The target is a cyclase from Actinomycetes.

Target sequence: MAVSGSKEFDVKADPATVMAALVAVERLPEWSSAHKTVTVESTYDDGRPLRVRMTASVVGITDEQVVDYSYDGDKKLEWTLVSSTQQKQQDGSYILTPNADGGTHVEFALTIDPKIPVPGFLVKKAQKMALDTASKGLTKFVEG

Starting minibinder: SKEEMREIRESLPKMRRELRRILRNMTGENRRESLNKARGLSGTIAYMEALLAKLEAEDAAANQ

Modelled complex:
């Protein structure tokens, strides 16, 4: 059963700076404890990642996955699952909106659905932990 | 909780069956992908077994 959720938070940097951090995907292990390895397999013409391979571990469950990224300028980054050892669906997005203080309001949304019969309470816990870890890690990575 | 233990007990046989299916269907052409799936699933099973043991110990202590 798919589990969806989102988390909103502010970062003290403009949207272009936040997006620059997000597209530096090979640095994900530096700020996201869920990500162990990340490799860019292809890029768009502007150098932004298109296909990314990664190993992720949340709540003791480790997954090797491949995702395709897409972008709307510095306003939105989203991805969908191409393949995974343990998941049949992973859709995510970061929506970046300028806030009144010269920073960015971030909405991080994540949907996950395992292809193995993981108990539902663990899927919910994994999704919540991924949202919390990413929001805290991204903020720290960007703000320094 | 007792519900979490029940969910784990129901899930483990299904995961073990899937692991056996992956190993049974392994070919030379899909060997690397199948091994990666099997390793991930084996790790998940081990994690779930440990979690169940922890929850069962906590439940037994609560009934002392």
């Amino acid at each position: 059963m798919a589990v969806s959720g989102s988390k909103e938070f502010d970062v003290k940097a403009d949207p272009a700076t936040v997006m620059a951090a997000l597209v530096a995907v090979e640095r994900l292990p530096e700020w996201s404890s869920a990500h162990k390895t990340v490799t860019v397999e292809s890029t768009y013409d502007d150098g932004r990642p298109l296909r990314v391979r990664m190993t992720a571990s949340v709540v003791g469950i480790t997954d090797e996955q491949v995702v395709d990224y897409s972008y709307d300028g510095d306003k939105k980054l989203e991805w969908t699952l191409v393949s995974s050892t343990q998941q049949k669906q992973q859709d995510g997005s970061y929506i970046l909106t300028p806030n009144a203080d010269g920073g960015t309001h971030v909405e991080f949304a994540l949907t996950i659905d395992p292809k193995i019969p993981v108990p539902g309470f663990l899927v919910k816990k994994a999704q919540k932990m991924a949202l919390d870890t990413a929001s805290k890690g991204l903020t720290k990575f960007v703000e320094g | 909780s007792k519900e979490e233990m029940r969910e784990i007990r129901e899930s483990l046989p299904k995961m073990r069956r899937e692991l056996r299916r992956i190993l049974r269907n392994m070919t030379g052409e899909n060997r690397r992908e199948s091994l990666n799936k099997a390793r991930g699933l084996s790790g998940t099973i081990a994690y779930m077994e440990a979690l169940l043991a922890k929850l069962e110990a906590e439940d037994a202590a609560a009934n002392q």

Every structure and outcome here is a computer prediction, with nothing measured in a lab.

What happens when the binder changes from G to M at position 40 and L to V at position 41? The pair is expected to enhance affinity and becomes the running best. On the binder's second helix, glycine only grazes target T62 and Q86, whereas methionine lies across T62, D63, E64, T85 and Q86. Valine keeps leucine's contact with target I116. The added packing probably helps, though neither mutation is tested alone.

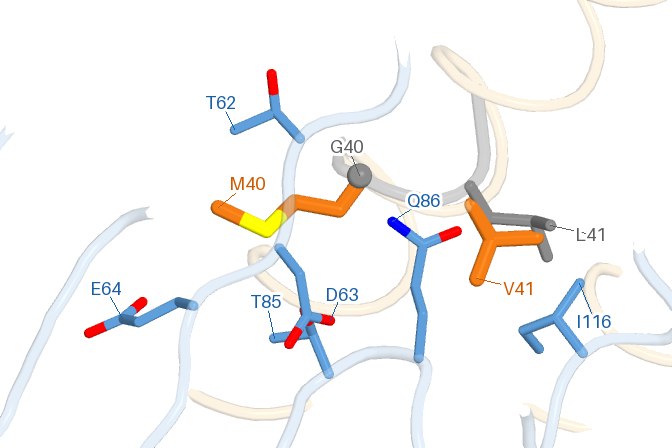
G to M at position 40 and L to V at position 41, with old side chains gray, new ones orange and target residues, including T62, Q86 and I116, blue. In every panel, a dashed line is a polar contact in that particular model; the text goes by what most predictions agree on, which may be fewer bonds.

How does E to L at position 7 fare with M to G at position 40? This round is predicted to be damaging. On the first helix, leucine touches target P119 and F121 but cannot make glutamate's hydrogen bonds to the backbone of G120 and F121. Glycine gives up methionine's broad packing, so either loss could matter.

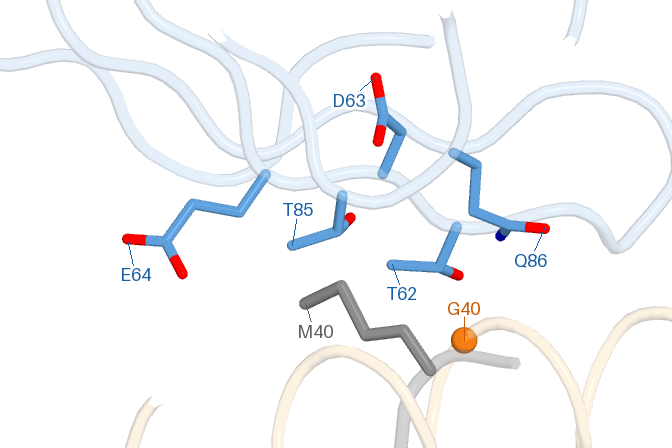
M to G at position 40, beside target T62, D63, E64, T85 and Q86.

What about E to I at position 4 and V to H at position 41? By the model, binding is far less likely than for the running best. Position 4 still rests on target F121. Histidine keeps touching target I116 and adds a hydrogen bond to the T85 backbone, but binder M40 loses target T62. The larger ring may disturb its neighbour.

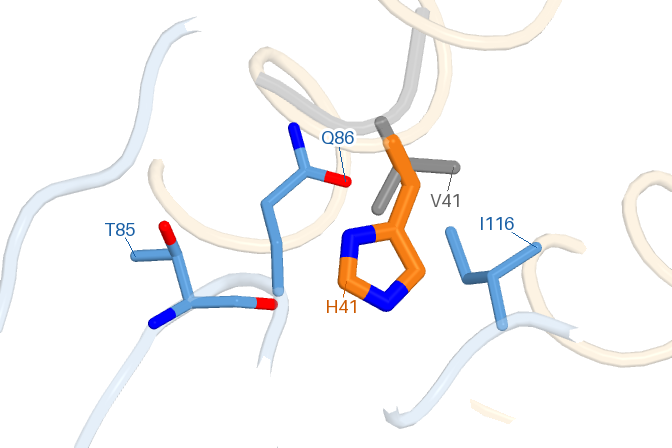
V to H at position 41, near target T85, Q86 and I116.

What follows from I to R at position 8 and L to I at position 51? Predicted affinity drops sharply. The original side chains meet target F121 and L122, respectively, and the variant cannot be placed reliably. A charge beside the phenylalanine ring may be unfavourable, but there are no new contacts to check.

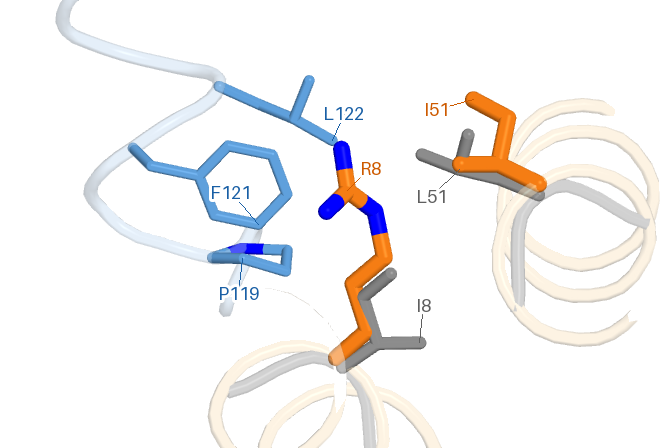
I to R at position 8 and L to I at position 51, overlaid on the earlier pose near target P119, F121 and L122.

How do M to Y at position 15, M to L at position 40 and V to Y at position 41 combine? They are expected to reduce affinity greatly. Binder Y15 hydrogen-bonds to the backbone of target P117, which methionine lay against. Binder L40 leaves target T62 to E64 and joins binder Y41 on target I116. The binder shifts, perhaps to accommodate the rings, and its E7 and S11 lose their hydrogen bonds to the target backbone.

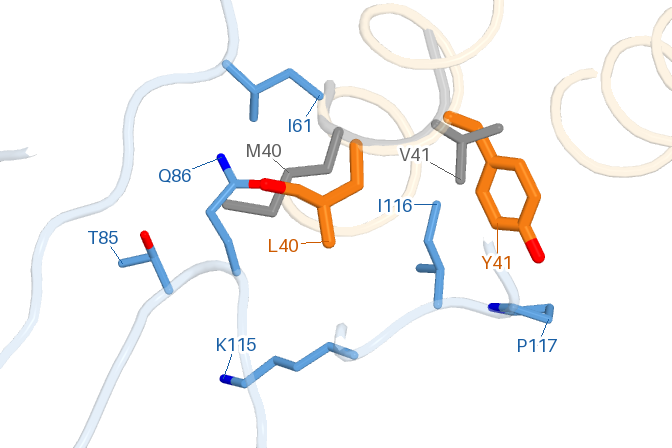
M to L at position 40 and V to Y at position 41 near target Q86 and I116, with the old binder overlaid on the new pose.

What do E to I at position 7, V to I at position 41 and T to Q at position 44 do? The model finds this variant much less likely to bind. In the running best, E7 hydrogen-bonds to the target backbone, V41 touches target I116, and T44 meets target I61 and hydrogen-bonds to Q86. No dependable arrangement emerges for the variant, leaving the cause open.

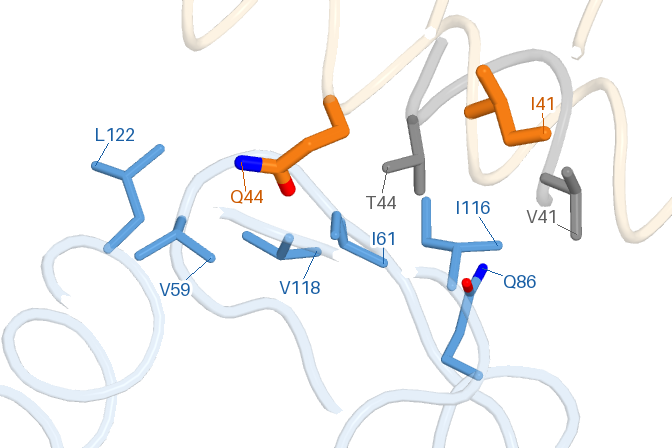
T to Q at position 44 and V to I at position 41, among target I61, Q86 and I116.

And E to Y at position 4 with Y to M at position 47? The predicted damage is severe. Binder E4 normally touches target F121, while binder Y47 covers target V59, G60 and I61 and hydrogen-bonds to the V59 backbone. Methionine lacks both ring and hydroxyl, a plausible cost, although the variant's placement is too uncertain to tell.

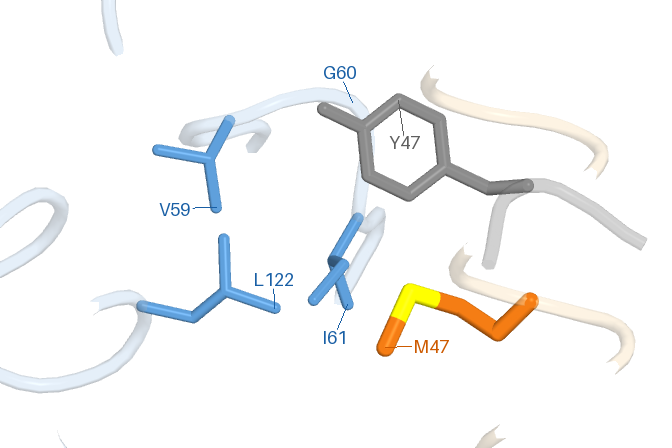
Y to M at position 47, beside target V59, G60 and I61.

How does the design respond to S to L at position 11 and E to Q at position 18? Expected affinity falls steeply. Serine hydrogen-bonds to the backbone of target P117 and sits against P119, while glutamate touches target I116. Leucine's side chain is bulkier and cannot make that bond, but without a trustworthy structure this explanation is tentative.

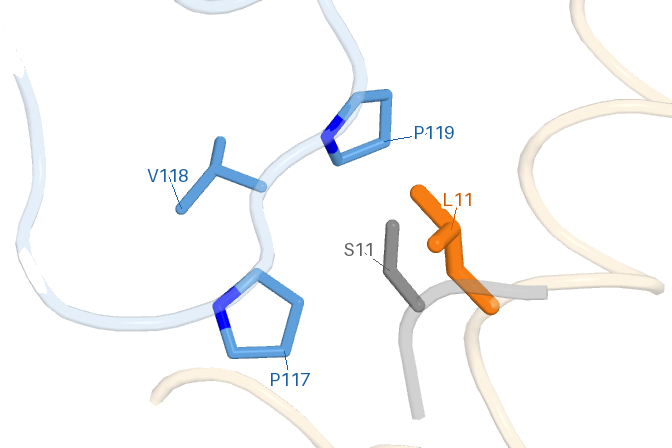
S to L at position 11, next to target P117, V118 and P119.

What comes of I to M at position 8, S to N at position 11 and E to G at position 18? Binding becomes less likely, by the model. Methionine retains target F121, but asparagine loses serine's hydrogen bond to target P117, and glycine lets go of target I116. Binder E7 also loses its backbone partners, suggesting a looser hold on this target loop.

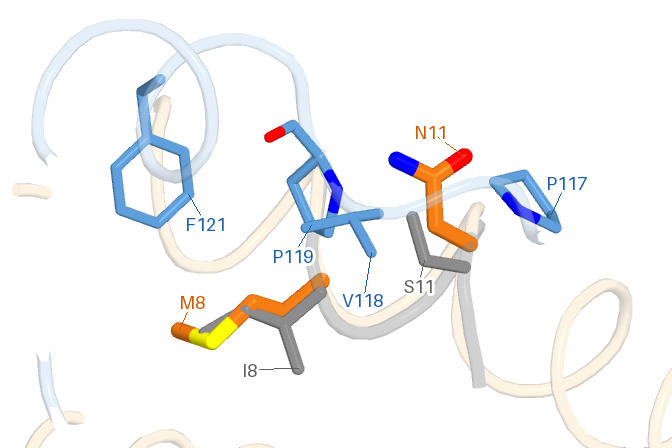
S to N at position 11 and I to M at position 8, along target P117, P119 and F121.

What is the effect of E to Y at position 7, N to H at position 36 and V to I at position 41? Together they are predicted to be very damaging. They replace side chains that hydrogen-bond to target G120, F121 and E64, and enlarge one touching I116. The model settles on no convincing complex, so contacts cannot single out a cause.

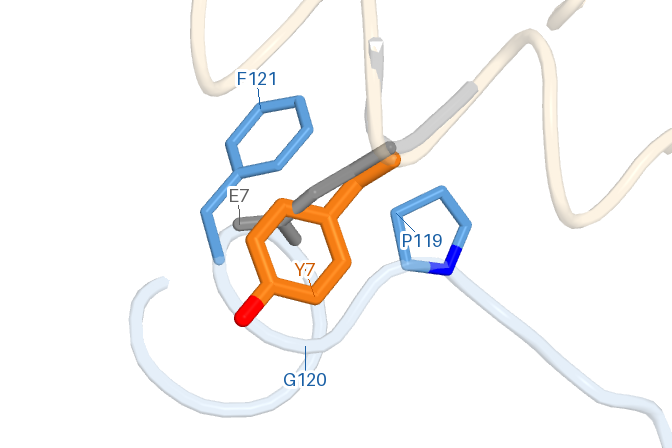
E to Y at position 7, overlaid on the earlier pose beside target P119, G120 and F121.

Where do N to T at position 36, K to Y at position 37 and Y to V at position 47 lead? This round is expected to reduce affinity. Binder Y37 removes a positive charge near target K115 and leans on K115 and I116. However, threonine loses asparagine's hydrogen bond to target E64, and valine reaches only target G60, giving up V59 and I61. These losses seem to outweigh any relief from repulsion.

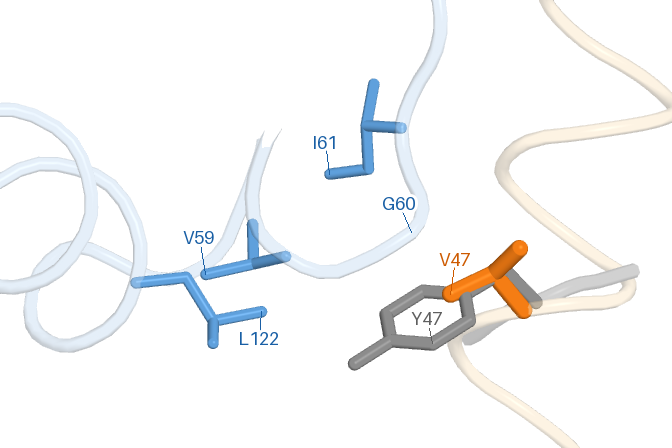
Y to V at position 47, near target V59, G60 and I61.

What happens with E to L at position 18, M to G at position 40 and T to L at position 44? The combination is predicted to be highly advantageous and becomes the running best. Position 18 moves from target I116 to P117. Binder L44 gives up threonine's hydrogen bond to target Q86 and spans the hydrophobic I61 and V118. With glycine making only slight contact, the binder shifts: its N36 meets target T85 and makes a backbone hydrogen bond to Q86, and its K37 reaches target I116. This fit apparently more than repays the hydrogen bonds that binder E7 and S11 lose, though no mutation can be credited alone.

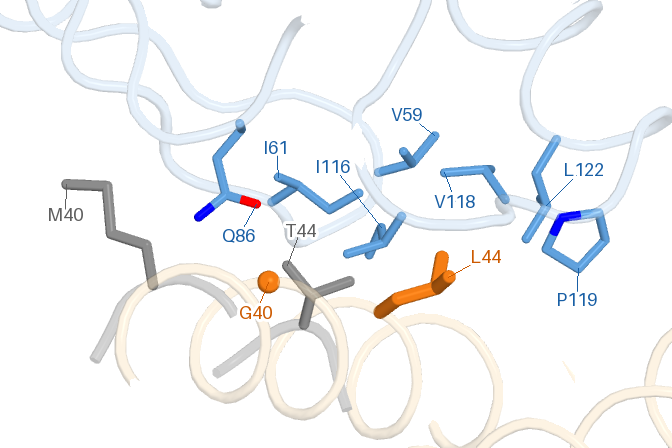
T to L at position 44 and M to G at position 40, among target I61, Q86, I116 and V118.

How do E to K at position 4, E to K at position 7 and L to P at position 18 fare? Against the new running best, modelled binding is far less likely. The lysines still touch target F121, while position 18 slips from target P117 to I116. The binder moves, and its N36 and K37 lose their new contacts. Proline, which disrupts helices, may contribute, as may the charge reversals.

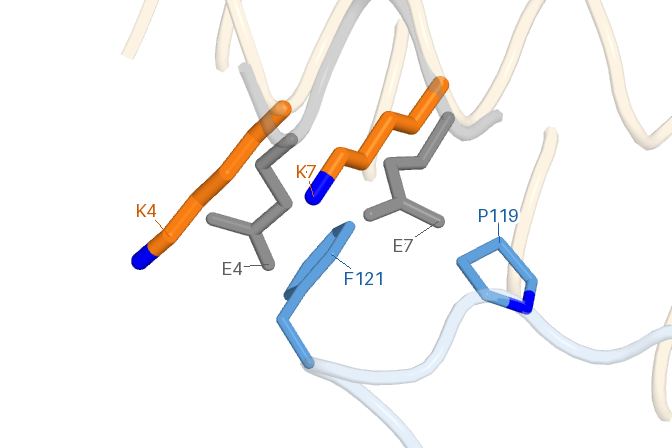
E to K at positions 4 and 7 near target P119 and F121, with the old binder overlaid on the new pose.

What about G to N at position 40 and G to I at position 43? A large loss of affinity is expected. Where the glycines merely brush the target, both replacements press on its I61, and asparagine also engages Q86 and the T62 backbone. Yet binder N36 and K37 lose target T85, Q86 and I116, so the added bulk may prop the helix away.

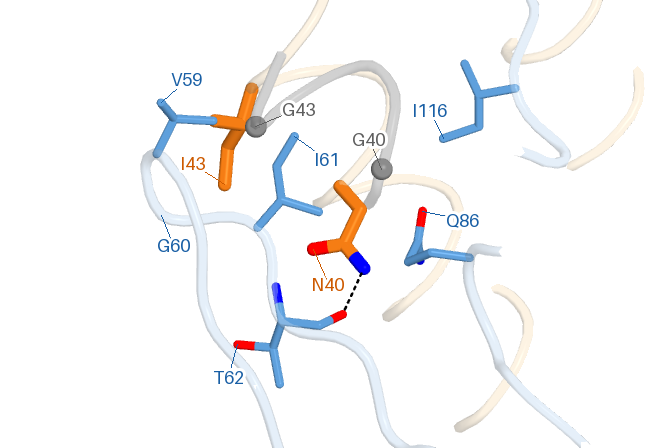
G to N at position 40 and G to I at position 43, facing target I61, T62 and Q86.

What results from E to H at position 7, G to D at position 40 and L to I at position 44? The model rates them strongly damaging. Histidine keeps target F121, and isoleucine keeps I61 and V118. Aspartate adds a hydrogen bond to target Q86, but the same binder N36 and K37 contacts vanish, again hinting at crowding around position 40.

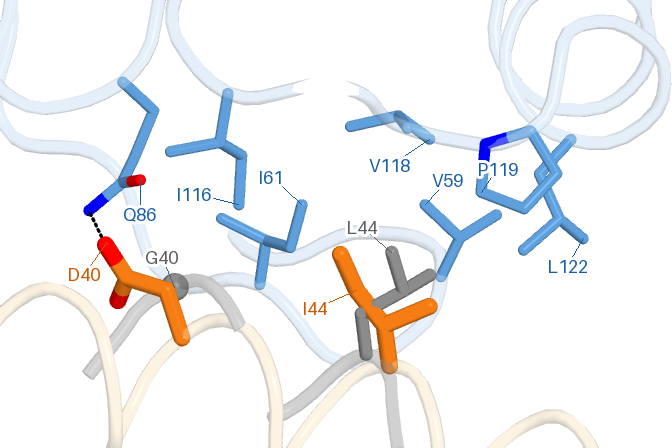
L to I at position 44 and G to D at position 40, near target I61, Q86 and V118.

How do E to D at position 7, I to W at position 8 and L to M at position 44 compare? They make binding less likely, by the model. Positions 7 and 8 stay on target F121, while methionine extends beyond target I61 and V118 to P119 and L122. The contacts broaden, so they do not explain the decline.

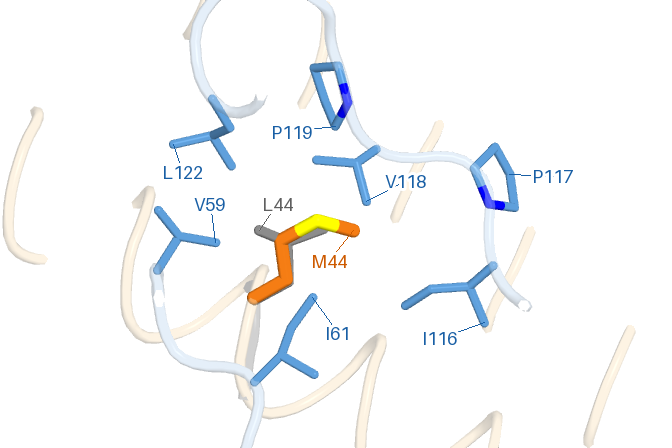
L to M at position 44, among target I61, V118, P119 and L122.

What do M to Q at position 15 and G to M at position 40 bring? Predicted affinity is much reduced. Glutamine turns a glancing contact with target P117 into a hydrogen bond to its backbone. Binder M40 settles against target Q86 and I116, while binder N36 exchanges its T85 packing and Q86 bond on the target for a bond to the T85 backbone. Methionine at position 40 accompanies a gain in the first round, so its value seems to depend on its surroundings.

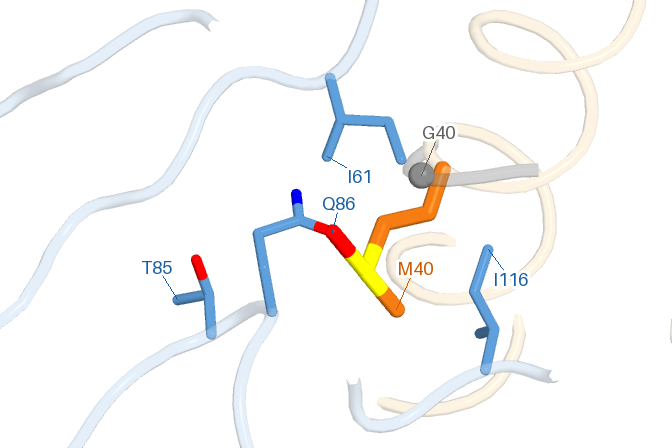
G to M at position 40, beside target I61, T85, Q86 and I116.

The overall best design carries E to L at position 18, L to V at position 41 and T to L at position 44, with position 40 back at glycine. Its interface is confidently modelled, and it is predicted to be far more likely to bind than the start.

Final sequence: SKEEMREIRESLPKMRRLLRRILRNMTGENRRESLNKARGVSGLIAYMEALLAKLEAEDAAANQ

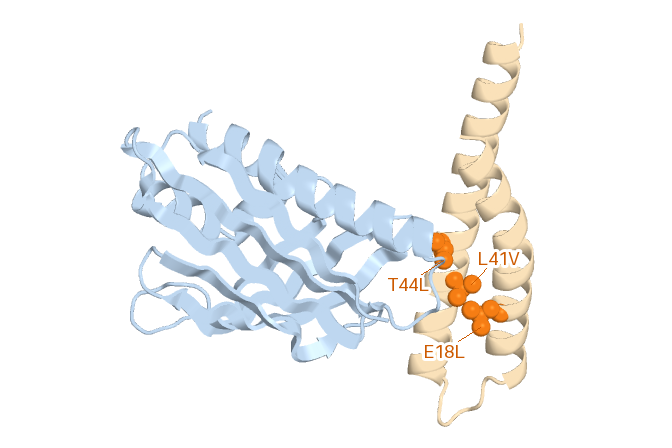
The whole final complex, with the target pale blue, the binder pale orange and side chains that differ from the start as orange spheres.

The predictions favor a binder that covers the target's hydrophobic stretches from V59 to I61 and from I116 to L122. On the second helix, that means leucine at 44 between target I61 and V118, compact valine at 41 on I116, tyrosine at 47 over V59, G60 and L122, and methionine at 48 on L122. On the first, leucine at 18 meets target P117, small serine at 11 meets P119, and binder E4, E7 and I8 surround target F121. In this arrangement, glycine at 40 appears to let binder N36 and K37 reach target T85, Q86 and I116.

Because mutations come in groups, the warnings are inferences. The predictions disfavor bulk at binder positions 40 and 43 once L44 is present, rings at 41, proline at 18, positive charges facing target F121, and loss of the tyrosine at 47. An extra hydrogen bond is no assurance of higher predicted affinity when neighbouring contacts give way.